# Antibody variants against a stress-response A/B barrel protein

Our target is a stress-response A/B barrel domain-containing protein from Actinomycetes.

Target sequence: MLEHYVLFAAAEGRDADLETALAEFTDAIAGDCAALHEISWGRNINPSGLQRGFGHGCLARLDDDGLSQYWDHPAHQRLLGQLDELCSERFAMDHHSGIATAATNLETPTTRSTR

Starting antibody Fv, with heavy (HC) and light (LC) chains each numbered sequentially: VH: EVQLVESGGGLVQPGGSLRLSCAASGFTLDYYWMNWVRQAPGKGLEWVGEIRISVYGDTTHYAESVKGRFTISRDDSKNSLYLQMNSLKTEDTAVYYCARVEYERGSSERGGRVLDPWGQGTTVTVSS VL: DIVMTQTPLSLSVTPGQPASISCKSSQSLVSSLGNNFLNWVLQKPGQSPQRLIYEASKRASGVPDRFSGSGSGTDFTLKISRVEAEDVGVYYCMQSFGLITFGQGTKLEIK

The two are predicted to dock like this:
């Protein structure tokens, strides 16, 4: 899977408009893009002060080779045009899903005892 | 296939009016920013104006050379873009292209805007 | 308006030789994140313009790797490492930092 993250810095006074645009975008693309498995967006609620002005984020989980289909989707192209008016900055990060096997998930079939 | 086709060009006298059309196929036109660009005979490309997504009302911008004389509009029901040209001058003689704004993959911000596709162009000749 | 100045306005190149085109803007095209709002566009003879380079240095889909873009801020360069007959046309720089403006164009011919 490809994990596609975008953080948004809304232009002054545009937070509500950005939230509307993200909600409409995620509703329009969910289930209409075969390469897209999961998508969510929300406000940055991080308490640490490391927000750097990015008040919102969106996370899309895609096929490993699915970014082009997602990017070219009409709903995504529409969002990009809206973001040109609604945001002062954006930040994106992509990575492939790492396999982090929790110790409990890797317990042997005998479990147990941990043996 | 994504395509743009301009029409409505022709010969017109100075002071006259003309309306150009740009028909879109293969995509929903009102999802994109759209531009008109012109090219005078033997000259370079000159941006004419833009129309943006209409969530907050149609927002248009124009080159200073055409401001007040040209109007860009679109008709969602016909998936078409228009350029109304009034008070035409001989210096408005050009091939007129419509072009769609698309955002290239891997852009880190709004700087990835490109014009793609372009139409084939329609010729306007302003002559007495 | 942001003024875009291209040099040279005309090039005549022997096939297989390199070509270089300069574009200067009247103000910086770089964002606070370091990205440049500069495109290169090619118009082949008798054709509509087509995209070539975006963000100063990124090749658009389908563009051969003999084309490269470089530069930042106000000074940008398009290079063709080995000119081929199909590269004939007029090359424009285009900025999208503000309302779109084009350079004057550079005509590339084969001699």

Every structure and every effect on binding here is computed, not measured, and reflects a prediction model's judgment of the interface.

## Around the three HC loops

We begin in CDR-H1 with HC Y32->T, which is predicted to bind worse than its parent, the starting design. An aromatic ring gives way to a small polar side chain. Neither antibody can be placed reliably on the target, so contacts offer no explanation.

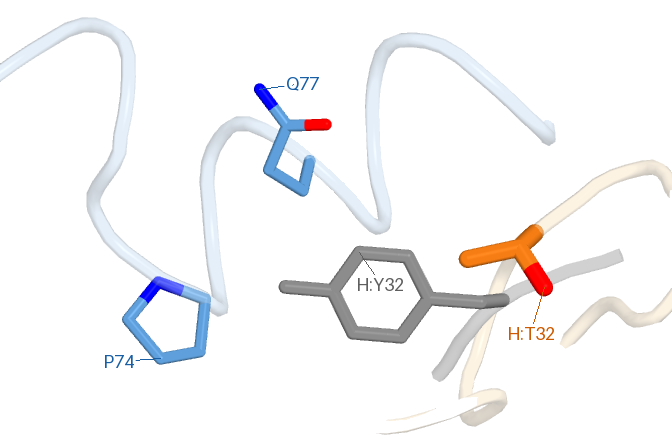
HC Y32->T with target P74 and Q77, showing the old side chain in gray, the new one in orange and target residues in blue. These views use one predicted model apiece and draw its polar contacts as dashes; a bond that most other predictions lack is treated as absent in the text.

Next we pair HC Y31->Q in CDR-H1 with HC E102->N in CDR-H3, and the modelled interface deteriorates. A ring and an acid both become amides, but with the docking still uncertain, we cannot say which matters.

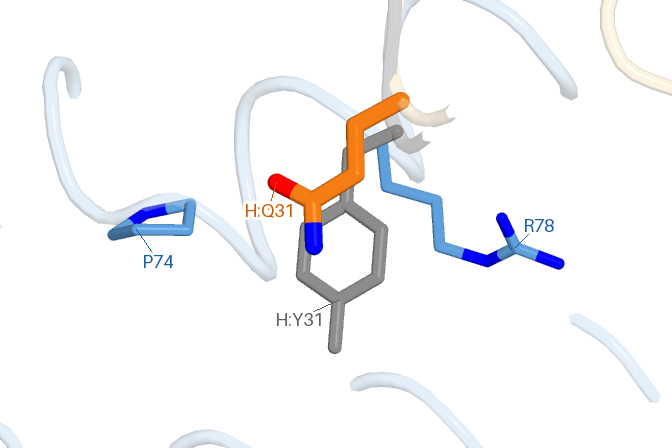
HC Y31->Q with target P74 and R78.

HC Y103->D, in CDR-H3, is also predicted to bind worse. It trades a broad ring for a short acid, again without a dependable pose to interpret.

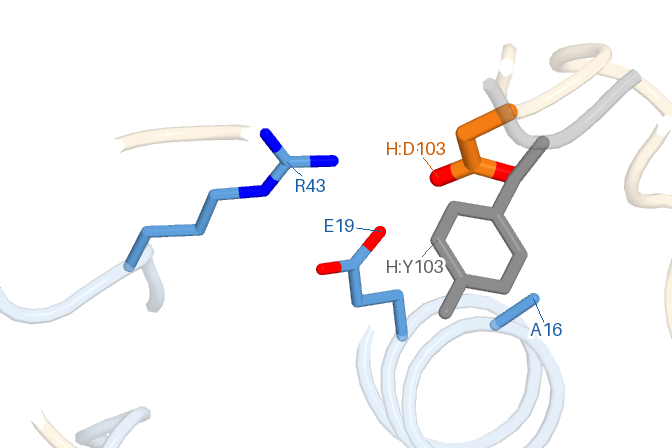
HC Y103->D with target A16, E19 and R43, the parent overlaid on the new pose.

With HC I53->W in CDR-H2, the modelled interface deteriorates. The side chain becomes much bulkier, and the antibody's placement stays unresolved. The starting design remains the parent.

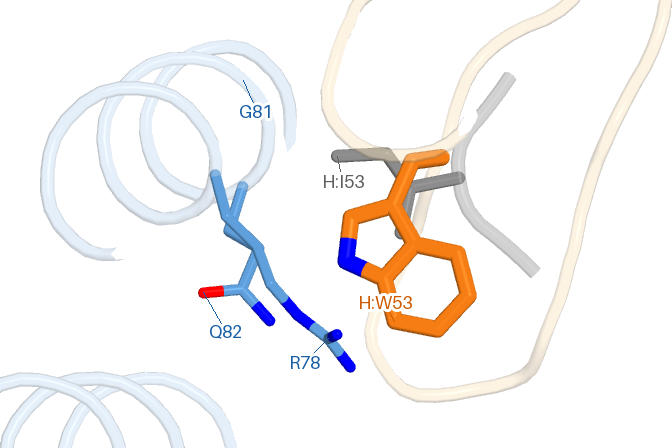
HC I53->W with target R78, G81 and Q82.

## The middle of CDR-H3

Now take HC R105->F. This design is predicted to bind far better. Where the parent has no settled pose, we now see HC F105 resting against target L67, S68 and W71, all helical residues. Leucine and tryptophan offer a nonpolar surface, which probably suits a phenyl ring much better than a charged arginine. This becomes our parent.

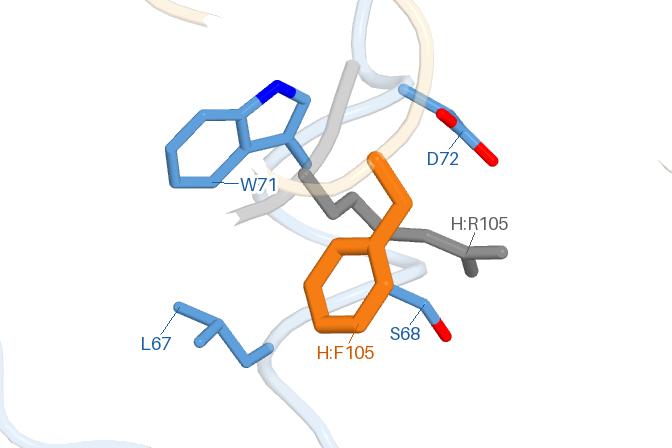
HC R105->F with target L67, S68, W71 and D72.

Adding HC G106->D and HC R110->L together makes predicted binding worse. HC G106 grazes target W71, while the aspartate finds no stable partner. HC R110 lies against target D84 with a backbone hydrogen bond, while the leucine sits against target R90. HC R113 gains a salt bridge to target D84, but CDR-H2 loses the HC S54 hydrogen bond to target E85 and the HC V55 contact with target L86. Those losses may outweigh the gain, though we cannot assign them to either change.

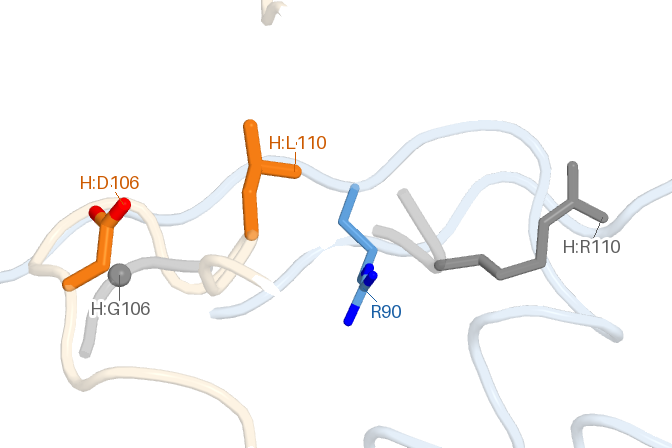
HC R110->L and G106->D with target R90, the parent overlaid on the new pose.

With HC E104->P, the modelled interface deteriorates sharply. In the parent, HC E104 makes a backbone hydrogen bond to target W71; with proline, there is no trustworthy pose. Proline lacks an amide hydrogen and restricts the backbone, so it may disrupt that bond or the loop shape that presents HC F105.

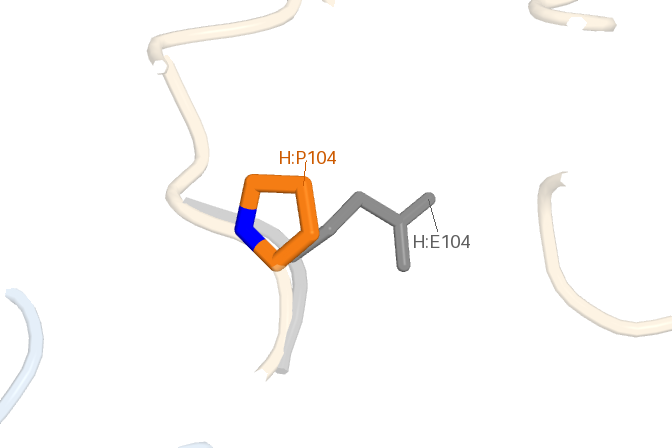
HC E104->P overlaid on the parent's pose, with no target residue near enough to draw.

## CDR-H1 and the start of CDR-H3

What about HC Y31->E? It is predicted to bind far worse. The tyrosine lies against target P74 and R78, and replacing it leaves the docking uncertain. You might expect an acid to pair with that arginine, but the site seems to prefer a broad ring to lay over the proline and the arginine's side chain.

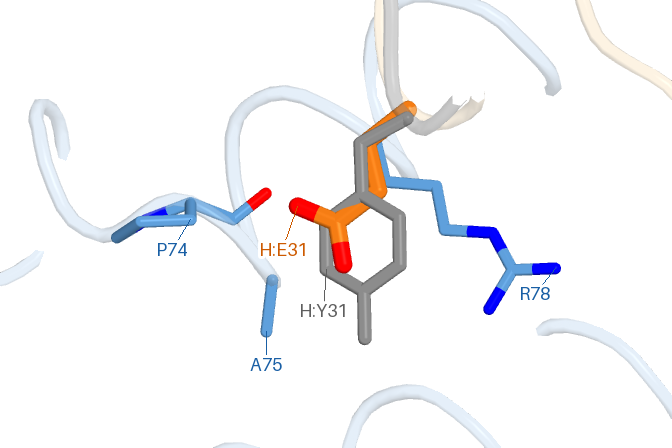
HC Y31->E overlaid on the parent's pose, with target P74, A75 and R78.

With HC E102->Q, the modelled interface improves. The glutamate holds a negative charge close to target D72. Glutamine, similar in size but neutral, only brushes target D72 and Q77, and neighboring HC Y103 gains packing against target Q77. Relief of repulsion is the likely reason. The earlier asparagine also removes this charge, but it comes with another change and in a parent lacking HC F105, so it is no clean comparison. We carry HC Q102 forward.

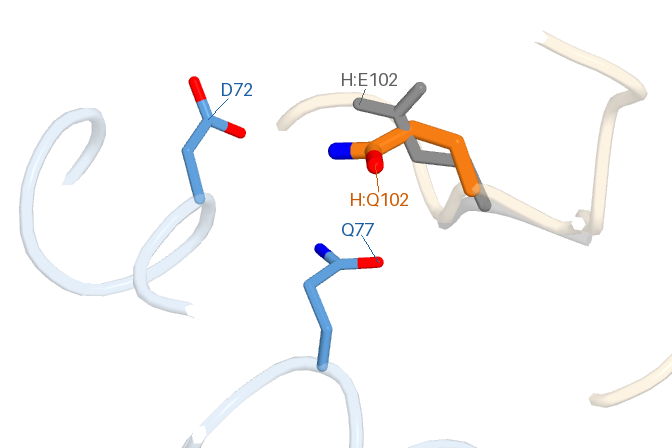
HC E102->Q with target D72 and Q77.

## The tyrosines of CDR-H2 and CDR-H1

HC Y56->F gives a design predicted to bind worse. Both rings touch target D17, but only tyrosine hydrogen-bonds to it. A hydroxyl is a good donor for a carboxylate, and its loss plausibly explains the result.

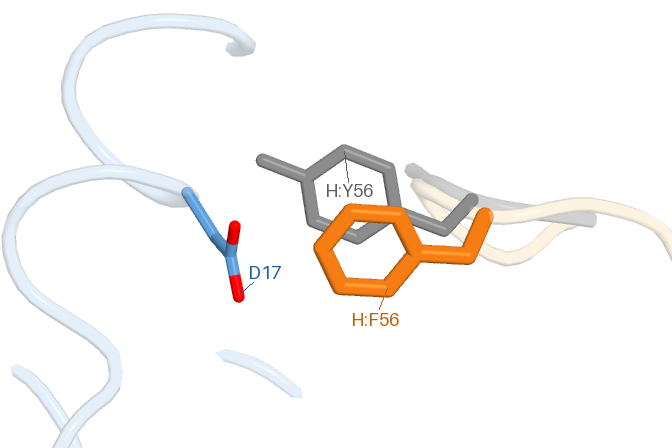
HC Y56->F with target D17.

Moving to HC Y32->W, we see the modelled interface deteriorate greatly. Tyrosine and tryptophan both sit against target P74 and Q77, so the contacts do not explain the drop. Perhaps the larger ring fits less comfortably.

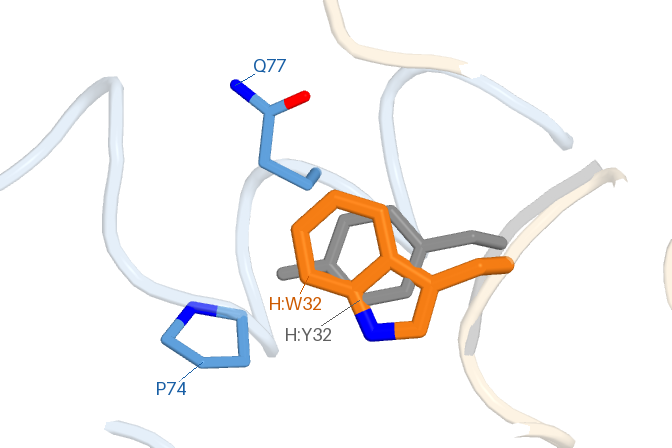
HC Y32->W with target P74 and Q77.

## CDR-H3 and CDR-H1 along the helical surface

We now combine HC Y31->W with HC Y103->N, and predicted binding is far worse. HC W31 keeps the tyrosine's contacts with target P74, A75 and R78. HC N103 keeps the backbone hydrogen bond to target Q77 and adds hydrogen bonding to target W71. However, where tyrosine covers target Q77, L80 and G81, asparagine covers only L80. Lost packing may cost more than the new bonds return, but the bulk at HC 31 could also be responsible.

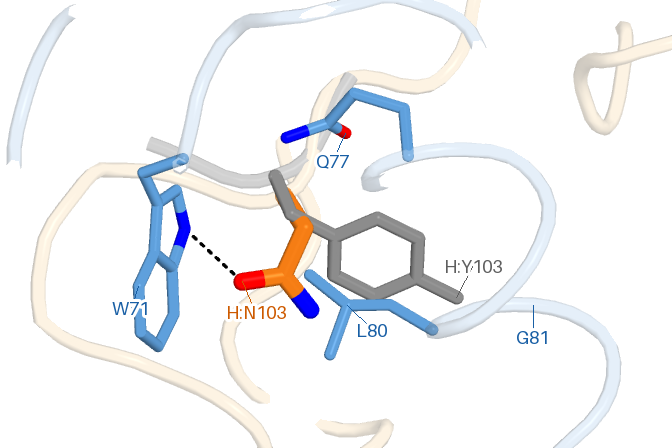
HC Y103->N with target W71, Q77, L80 and G81.

Next we combine HC Y103->F with HC R110->D, and the modelled interface improves. HC F103 preserves the backbone bond to target Q77 and the packing across Q77, L80 and G81, suggesting the hydroxyl is dispensable. At HC 110, this parent's salt bridge to target D84 gives way to a backbone hydrogen bond, with packing retained and two acids now close together. HC I53 also loses contact with target G81. These contacts do not readily explain the gain, and neither change can take the credit alone. Both pass into the new parent.

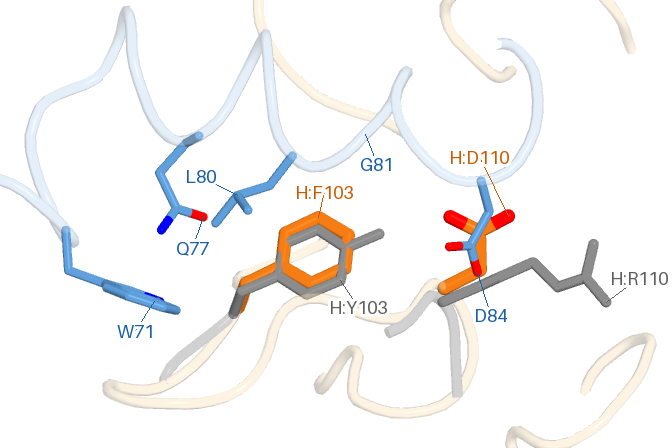
HC Y103->F and R110->D with target W71, Q77, L80, G81 and D84.

The design carrying HC Y32->L and HC G106->K is predicted to bind far worse. In the parent, HC Y32 meets target P74 and Q77, and HC G106 skims target W71; the variant cannot be docked with confidence. Losing the ring, losing glycine's flexibility or adding a long charged side chain could each contribute.

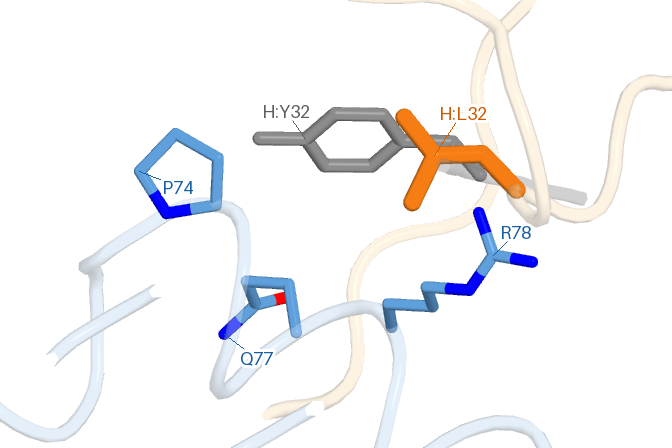
HC Y32->L overlaid on the parent's pose, with target P74, Q77 and R78.

With HC Y32->F alone, the modelled interface deteriorates severely. Only a hydroxyl is removed, yet the pose that sets this ring against target P74 and Q77 is no longer reliable. The parent shows no hydrogen bond from that hydroxyl to the target, so its apparent importance is unexplained. We keep the parent.

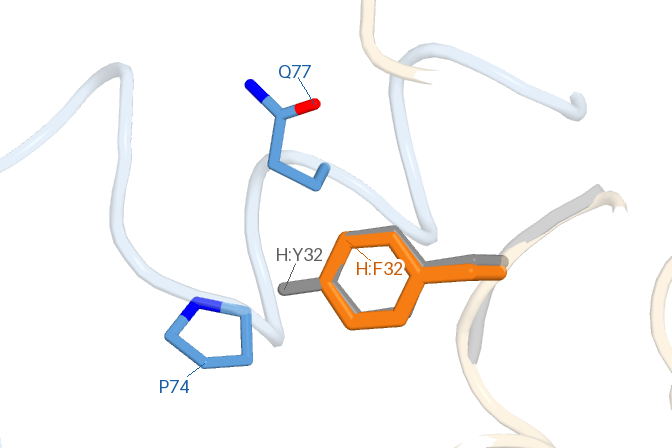
HC Y32->F overlaid on the parent's pose, with target P74 and Q77.

## The interface as a whole

The best design overall carries HC E102->Q, Y103->F, R105->F and R110->D, and is predicted to bind far better than the start.

Its sequence: VH: EVQLVESGGGLVQPGGSLRLSCAASGFTLDYYWMNWVRQAPGKGLEWVGEIRISVYGDTTHYAESVKGRFTISRDDSKNSLYLQMNSLKTEDTAVYYCARVQFEFGSSEDGGRVLDPWGQGTTVTVSS VL: DIVMTQTPLSLSVTPGQPASISCKSSQSLVSSLGNNFLNWVLQKPGQSPQRLIYEASKRASGVPDRFSGSGSGTDFTLKISRVEAEDVGVYYCMQSFGLITFGQGTKLEIK

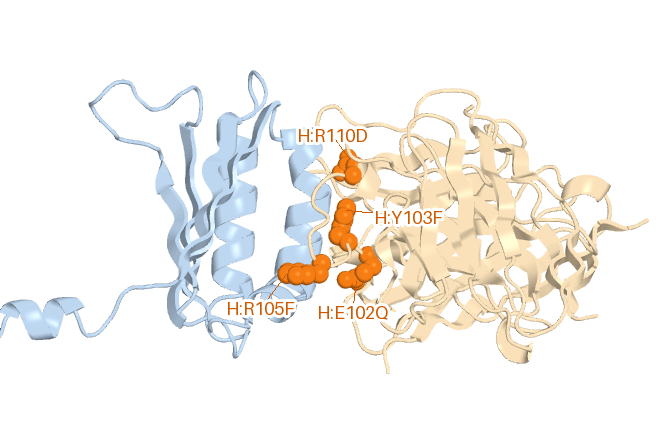
The whole final complex, with the target pale blue, the binder pale orange and side chains that differ from the start as orange spheres.

So what does this target want? Its mostly helical site is engaged, in a confident model, by the HC loops, with the LC unchanged. The predictions favor phenylalanine at HC 105 against target L67, S68 and W71, an aromatic ring at HC 103 over target Q77, L80 and G81, and neutral glutamine at HC 102 beside target D72. They favor keeping tyrosine at HC 31 and 32 around target P74, and at HC 56 for its bond to target D17.

Hydrogen bonds surround this packing. HC W33 and S54 reach target G81 and E85 respectively, while backbone bonds link HC E104 and S107 to target W71, HC S108 to target R90, and HC D110 to target D84. That aspartate is supported only in combination with HC F103.

The predictions argue against arginine at HC 105, an acid at HC 31 or 102, and proline at HC 104. They also warn against treating aromatics as interchangeable: phenylalanine is accommodated at HC 103, but is disfavored at HC 56 and strongly so at HC 32, as is tryptophan at the latter.